Researcher: The target is a LuxR family two-component transcriptional regulator from Gracilibacillus halophilus.

Target sequence: MKTTVVIADDQQMICDGLEVILMMEGDFEVLGSFQNGQDVIDFVQTQQPDVILMDIRMPGIGGIAATHQIKQMHPSIKIIMLTTFSQDEYMLEALKSGANGYILKDAGKGQLISSIRHSLSGQVFIPEKLQPALIEQLNHTDIKLYPYKTPLTSVGFI

Starting minibinder: MSRRRRRLLRIAERMAERMAEIERWERENPERWRNHEDDERVLNYRIAMDMFRELAGELRELLAR

Modeller: All structures and binding outcomes here are computational estimates, and none has been measured.

Researcher: Would swapping the binder's phenylalanine 52 to tyrosine hurt binding?

Modeller: No, likely no real effect. Either ring, in helix 3, rests against the target's Met13, so the hydroxyl seems to add little. Binder Asn44 loses its hydrogen bond to target Thr84. The starting design remains our template, the best so far.

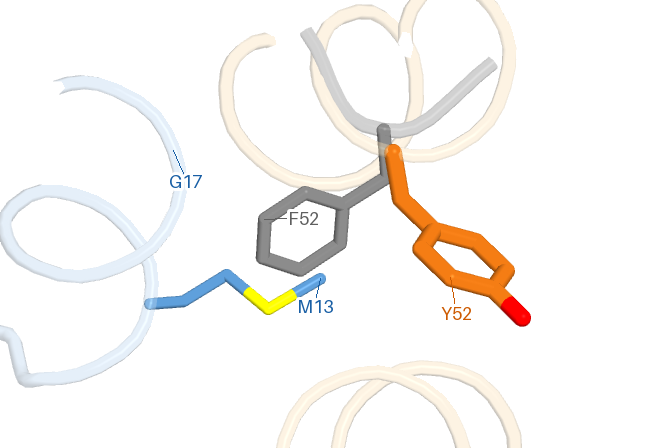
Phenylalanine 52 to tyrosine near Met13 and Gly17, with the old side chain gray, the new one orange and target residues blue. Here and below, any dashes link polar atoms that lie close in one sampled model; the discussion ignores those that don't recur across predictions.

Researcher: What happens with arginine 7 to lysine?

Modeller: Binding likely stays put. In helix 1, lysine keeps arginine's salt bridge to target Glu19 but gives up lying against Glu19 and Met23. Either positive residue seems adequate, and Arg7 stays.

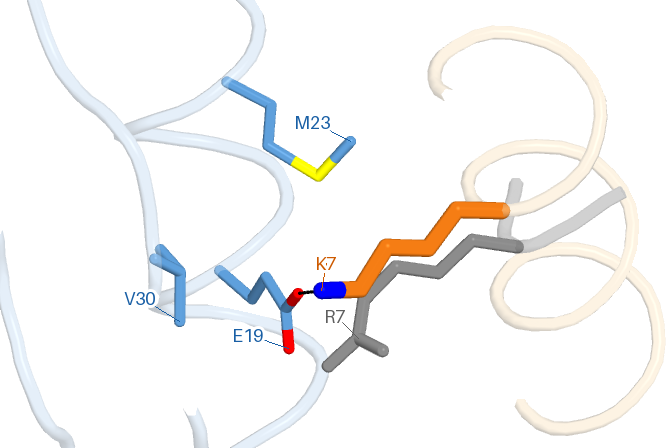
Arginine 7 to lysine, with target Glu19, Met23 and Val30.

Researcher: Summarise the consequence of methionine 51 to serine.

Modeller: Reduced binding is predicted. Met51, in helix 3, covers the target's Gly17 and Leu18, while the serine variant cannot be placed reliably. A short polar side chain probably leaves that nonpolar patch unfilled. We keep methionine.

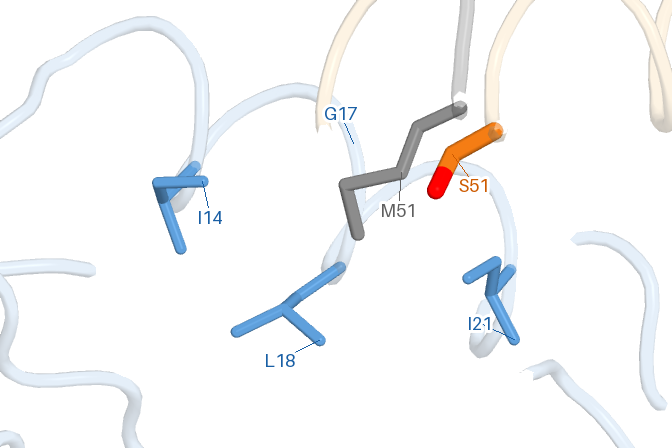
Methionine 51 to serine, with target Ile14, Gly17, Leu18 and Ile21.

Researcher: Is alanine 48 to glutamine better, worse or the same?

Modeller: Better, by prediction. Alanine, in helix 3, meets only target Met13. Glutamine keeps that contact and hydrogen-bonds to Gln11, which its length and amide plausibly allow. Binder Met15 and Met19 also reach Met13, and Met51 reaches Ile14. Binder Arg4, Glu40 and Leu43 lose links to target Met23, Phe85 and Thr84, respectively. This becomes the template.

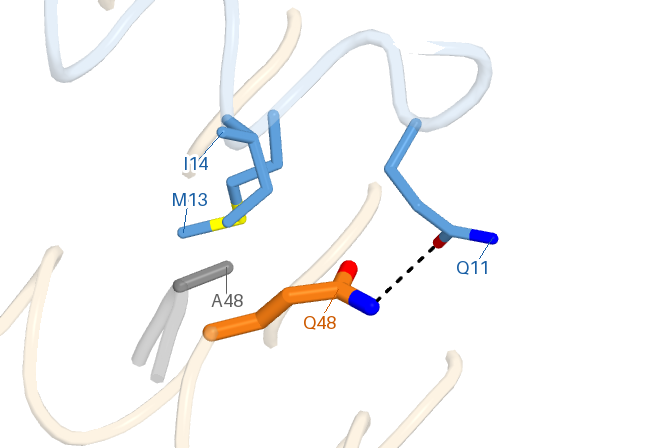
Alanine 48 to glutamine, with target Gln11, Met13 and Ile14.

Researcher: Would arginine 14 to proline, together with leucine 59 to glutamine, hurt?

Modeller: Yes, it's predicted to hurt badly, with no dependable binding position. Arg14, in helix 1, lies against target Gln12 and forms a salt bridge with Asp16; Leu59, in helix 3, grazes Val20. Proline removes the charge and may disrupt the helix, but this step cannot separate the swaps. Neither is kept.

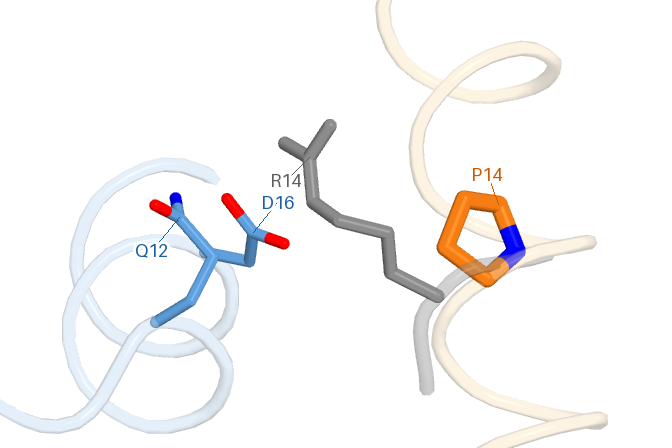
Arginine 14 to proline, with target Gln12 and Asp16.

Researcher: What happens with glutamate 54 to isoleucine?

Modeller: Binding likely goes down. Glu54, in helix 3, only brushes target Gly108 and Lys109, and isoleucine makes no lasting contact. Lost attraction to the lysine might matter, though such faint contacts explain little. Glu54 stays.

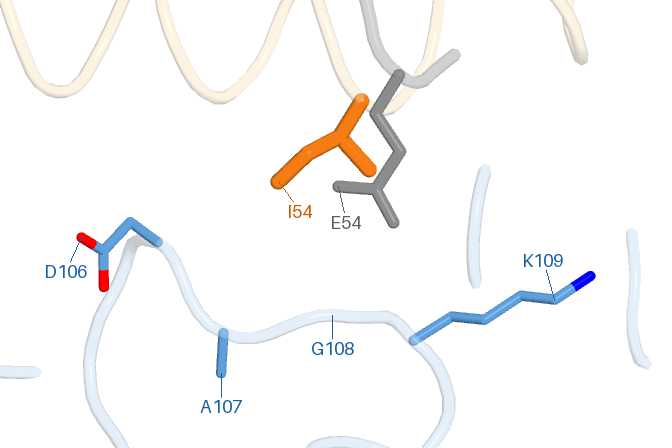
Glutamate 54 to isoleucine, with target Asp106, Ala107, Gly108 and Lys109.

Researcher: And the consequence of arginine 41 to glutamine?

Modeller: Essentially unaltered binding is expected. Neither side chain at this helix 3 position engages the target consistently. Binder Ile47 picks up target Asp106, but the template stands.

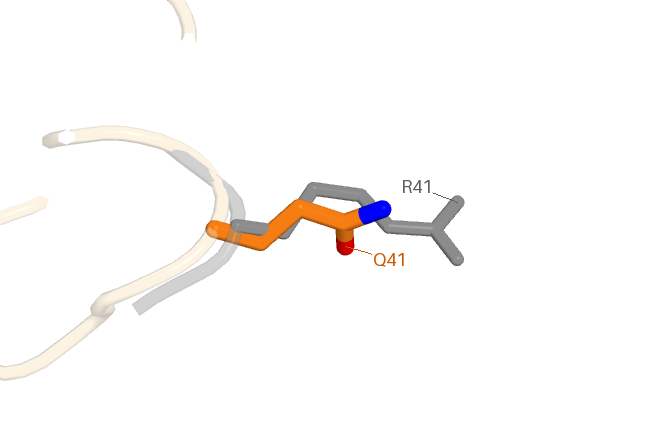
Arginine 41 to glutamine, with no target residue near enough to draw.

Researcher: How does isoleucine 11 to leucine compare with the template?

Modeller: It's predicted to be better. Isoleucine, in helix 1, sits against target Asp16 and Glu19; leucine also reaches Val20, perhaps because it branches farther from the backbone. Binder Arg4 regains its hydrogen bond to the target's Met23 backbone, while Met15 gains Gly17 and Gln48 gains Ile14. We carry Leu11 forward.

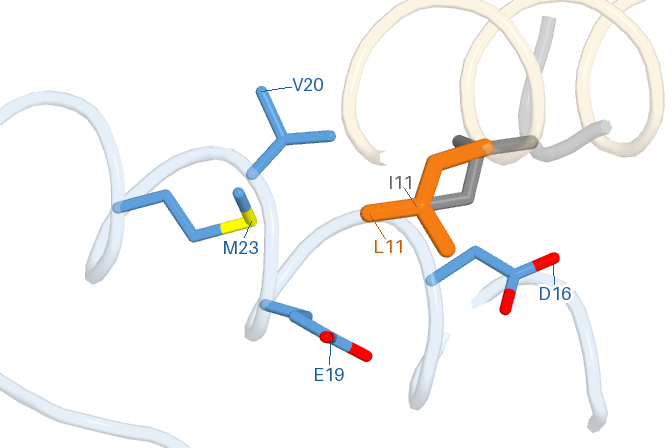
Isoleucine 11 to leucine, with target Asp16, Glu19, Val20 and Met23.

Researcher: Would asparagine 44 to isoleucine hurt?

Modeller: No, likely no real effect. Asparagine, in helix 3, skims target Gln11. Isoleucine sits more fully against it, but nonpolar contact with this polar residue apparently earns little. Asn44 stays.

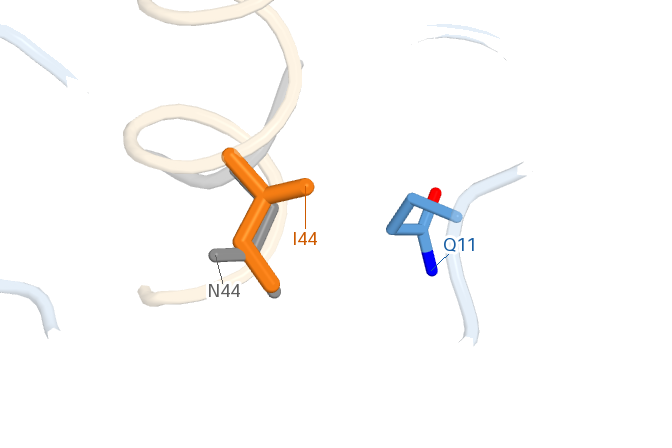
Asparagine 44 to isoleucine, with target Gln11.

Researcher: What happens with arginine 4 to tyrosine plus leucine 59 to isoleucine?

Modeller: Binding likely goes up. Like arginine, Tyr4 in helix 1 leans on target Met23 and hydrogen-bonds to its backbone. Like leucine, Ile59 meets Val20. Binder Leu55 gains Met24, hinting at a snugger nonpolar fit, but neither swap can be credited alone. Both enter the template.

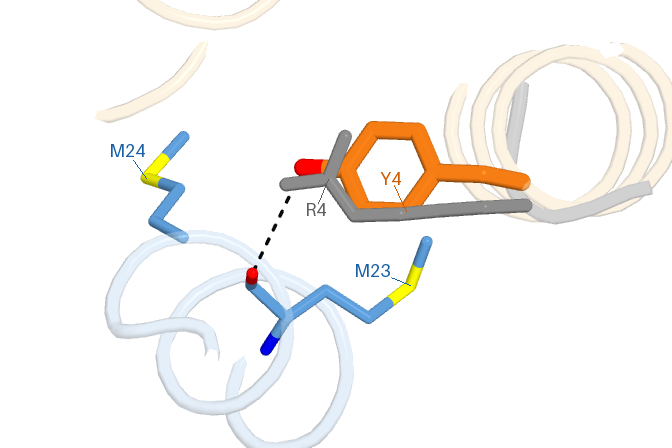
Arginine 4 to tyrosine, with target Met23 and Met24.

Researcher: Summarise the effect of arginine 14 to leucine.

Modeller: Greatly reduced binding is predicted, with no trustworthy placement. Arginine touches target Gln12 and pairs with Asp16, whereas leucine cannot form a salt bridge. Since leucine suits helices, the likelier problem is losing arginine's charge and reach, which proline also lacks. Arg14 stays.

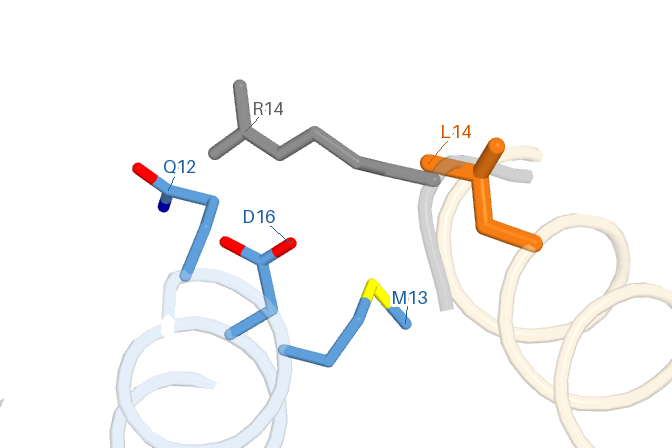
Arginine 14 to leucine, with target Gln12, Met13 and Asp16.

Researcher: Is isoleucine 47 to glutamate with glutamine 48 to tyrosine better, worse or the same?

Modeller: Far worse, in the prediction, and the binder shifts. Ile47, in helix 3, nestles against target Thr84 and Lys105; glutamate merely grazes Asp106, a like charge. Tyr48 keeps Ile14 and adds Lys105, hydrogen-bonding to its backbone, but loses Gln11 and Met13. Binder Phe52 takes over Ile14 and Gly17 from Met51, and Leu55 leaves Met24. Either swap could be responsible, and both are dropped.

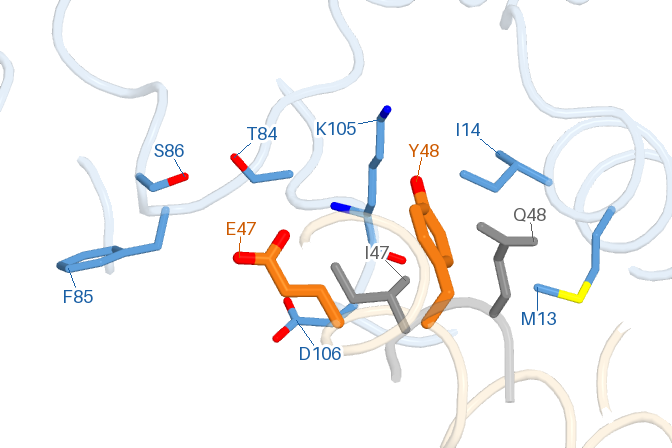
Isoleucine 47 to glutamate and glutamine 48 to tyrosine, with target Met13, Ile14, Thr84, Lys105 and Asp106 among those drawn.

Researcher: Would methionine 51 to serine hurt on the current template?

Modeller: Yes, it's predicted to hurt severely. Met51 here covers target Ile14 and Gly17. Serine instead meets the target's tail, touching Phe157 and Ile158 and hydrogen-bonding to the backbones of Gly156 and Ile158. These apparently cannot replace methionine's nonpolar bulk, so Met51 stays.

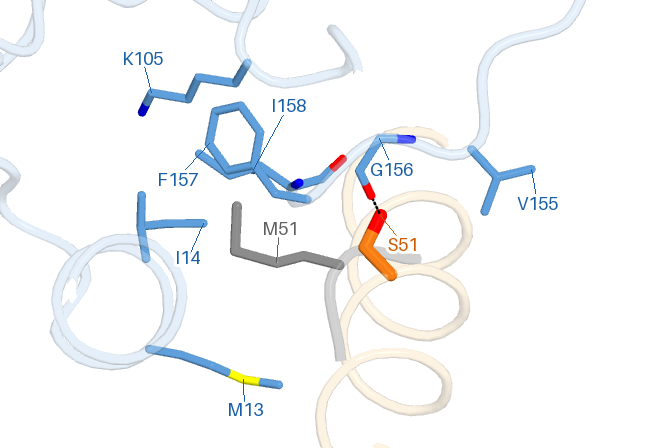
Methionine 51 to serine, with target Met13, Ile14, Lys105 and Val155 through Ile158.

Researcher: What happens with glutamine 48 to valine?

Modeller: Binding likely drops sharply. Valine retains target Met13 but loses Ile14 and the hydrogen bond to Gln11, although binder Asn44 now bonds there. Binder Arg14, Met51 and Phe52 also lose their nonpolar contacts with Gln12, Ile14 and Met13, respectively. Like alanine, valine seems to lack the reach and polar tip. We keep Gln48.

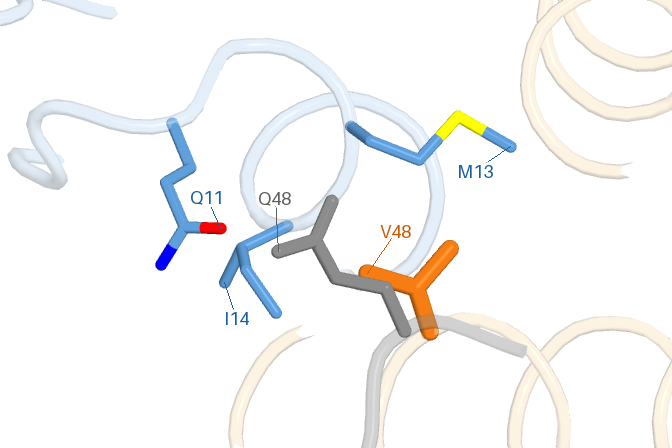
Glutamine 48 to valine, with target Gln11, Met13 and Ile14.

Researcher: Summarise tyrosine 4 to methionine combined with isoleucine 47 to glutamine.

Modeller: Much weaker binding is expected. Met4 still touches target Met23 but loses the backbone hydrogen bond. Gln47 trades isoleucine's close fit against Thr84 and Lys105 for glancing contact with those, Gln11 and Ile14. Either loss may matter, and neither swap is kept.

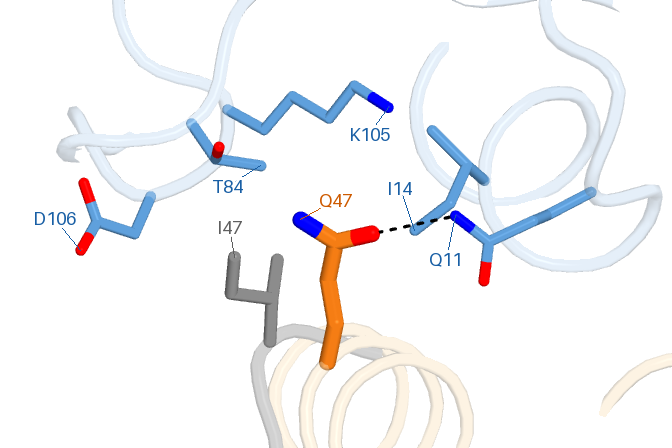
Isoleucine 47 to glutamine, with target Gln11, Ile14, Thr84, Lys105 and Asp106.

Researcher: Is leucine 43 to glutamine better, worse or the same?

Modeller: About the same, by prediction. Leucine, in helix 3, brushes target Ser86, while glutamine lies against Phe85. This position seems peripheral, and the template is unchanged.

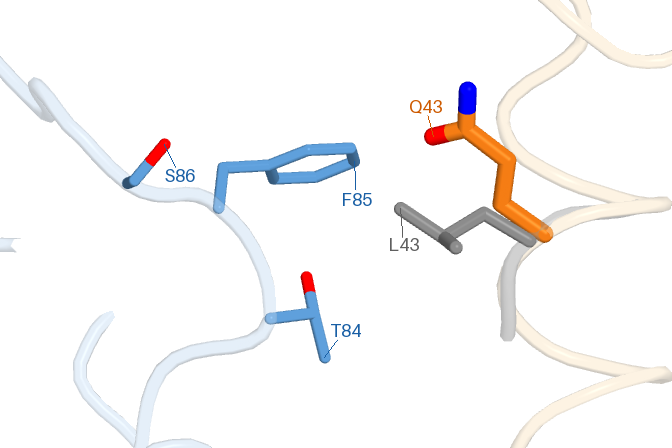
Leucine 43 to glutamine, with target Thr84, Phe85 and Ser86.

Researcher: Which design comes out best overall?

Modeller: The one carrying Tyr4, Leu11, Gln48 and Ile59, predicted to bind far better than the start, with a confidently modelled interface.

Final sequence: MSRYRRRLLRLAERMAERMAEIERWERENPERWRNHEDDERVLNYRIQMDMFRELAGEIRELLAR

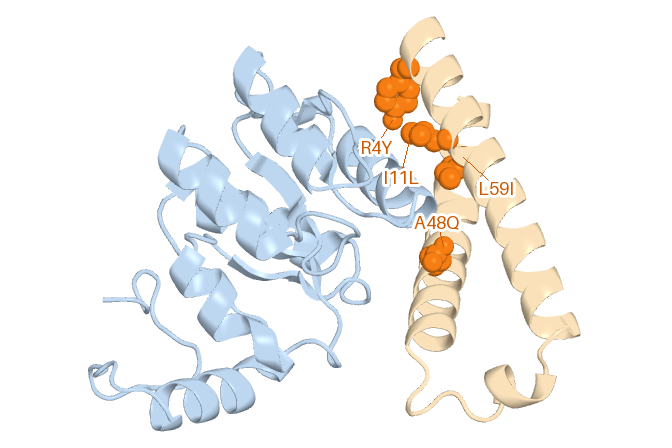
The final complex, with the target pale blue, the binder pale orange and the side chains that differ from the start as orange spheres.

Researcher: What does this target want from a binder?

Modeller: The predictions favor nonpolar cover of the target helix around Met13, Ile14, Gly17, Val20 and Met24. The binder supplies it with leucine at 11 and methionine at 51, supported by Met15, Leu55, Ile59, Leu62 and an aromatic ring at 52. They also favor polar partners: binder Arg14 for target Asp16, Gln48 for Gln11, and a positive residue at 7 for Glu19.

Less certainly, since they change only in paired swaps, binder position 47 suits isoleucine and position 4 a hydrogen-bond donor for the target's Met23 backbone. Positions 41, 43 and 44 tolerate the swaps tried. The predictions argue against replacing Arg14 with a nonpolar residue, shrinking Met51 to serine, shortening Gln48 to alanine or valine, or exchanging Glu54 for isoleucine.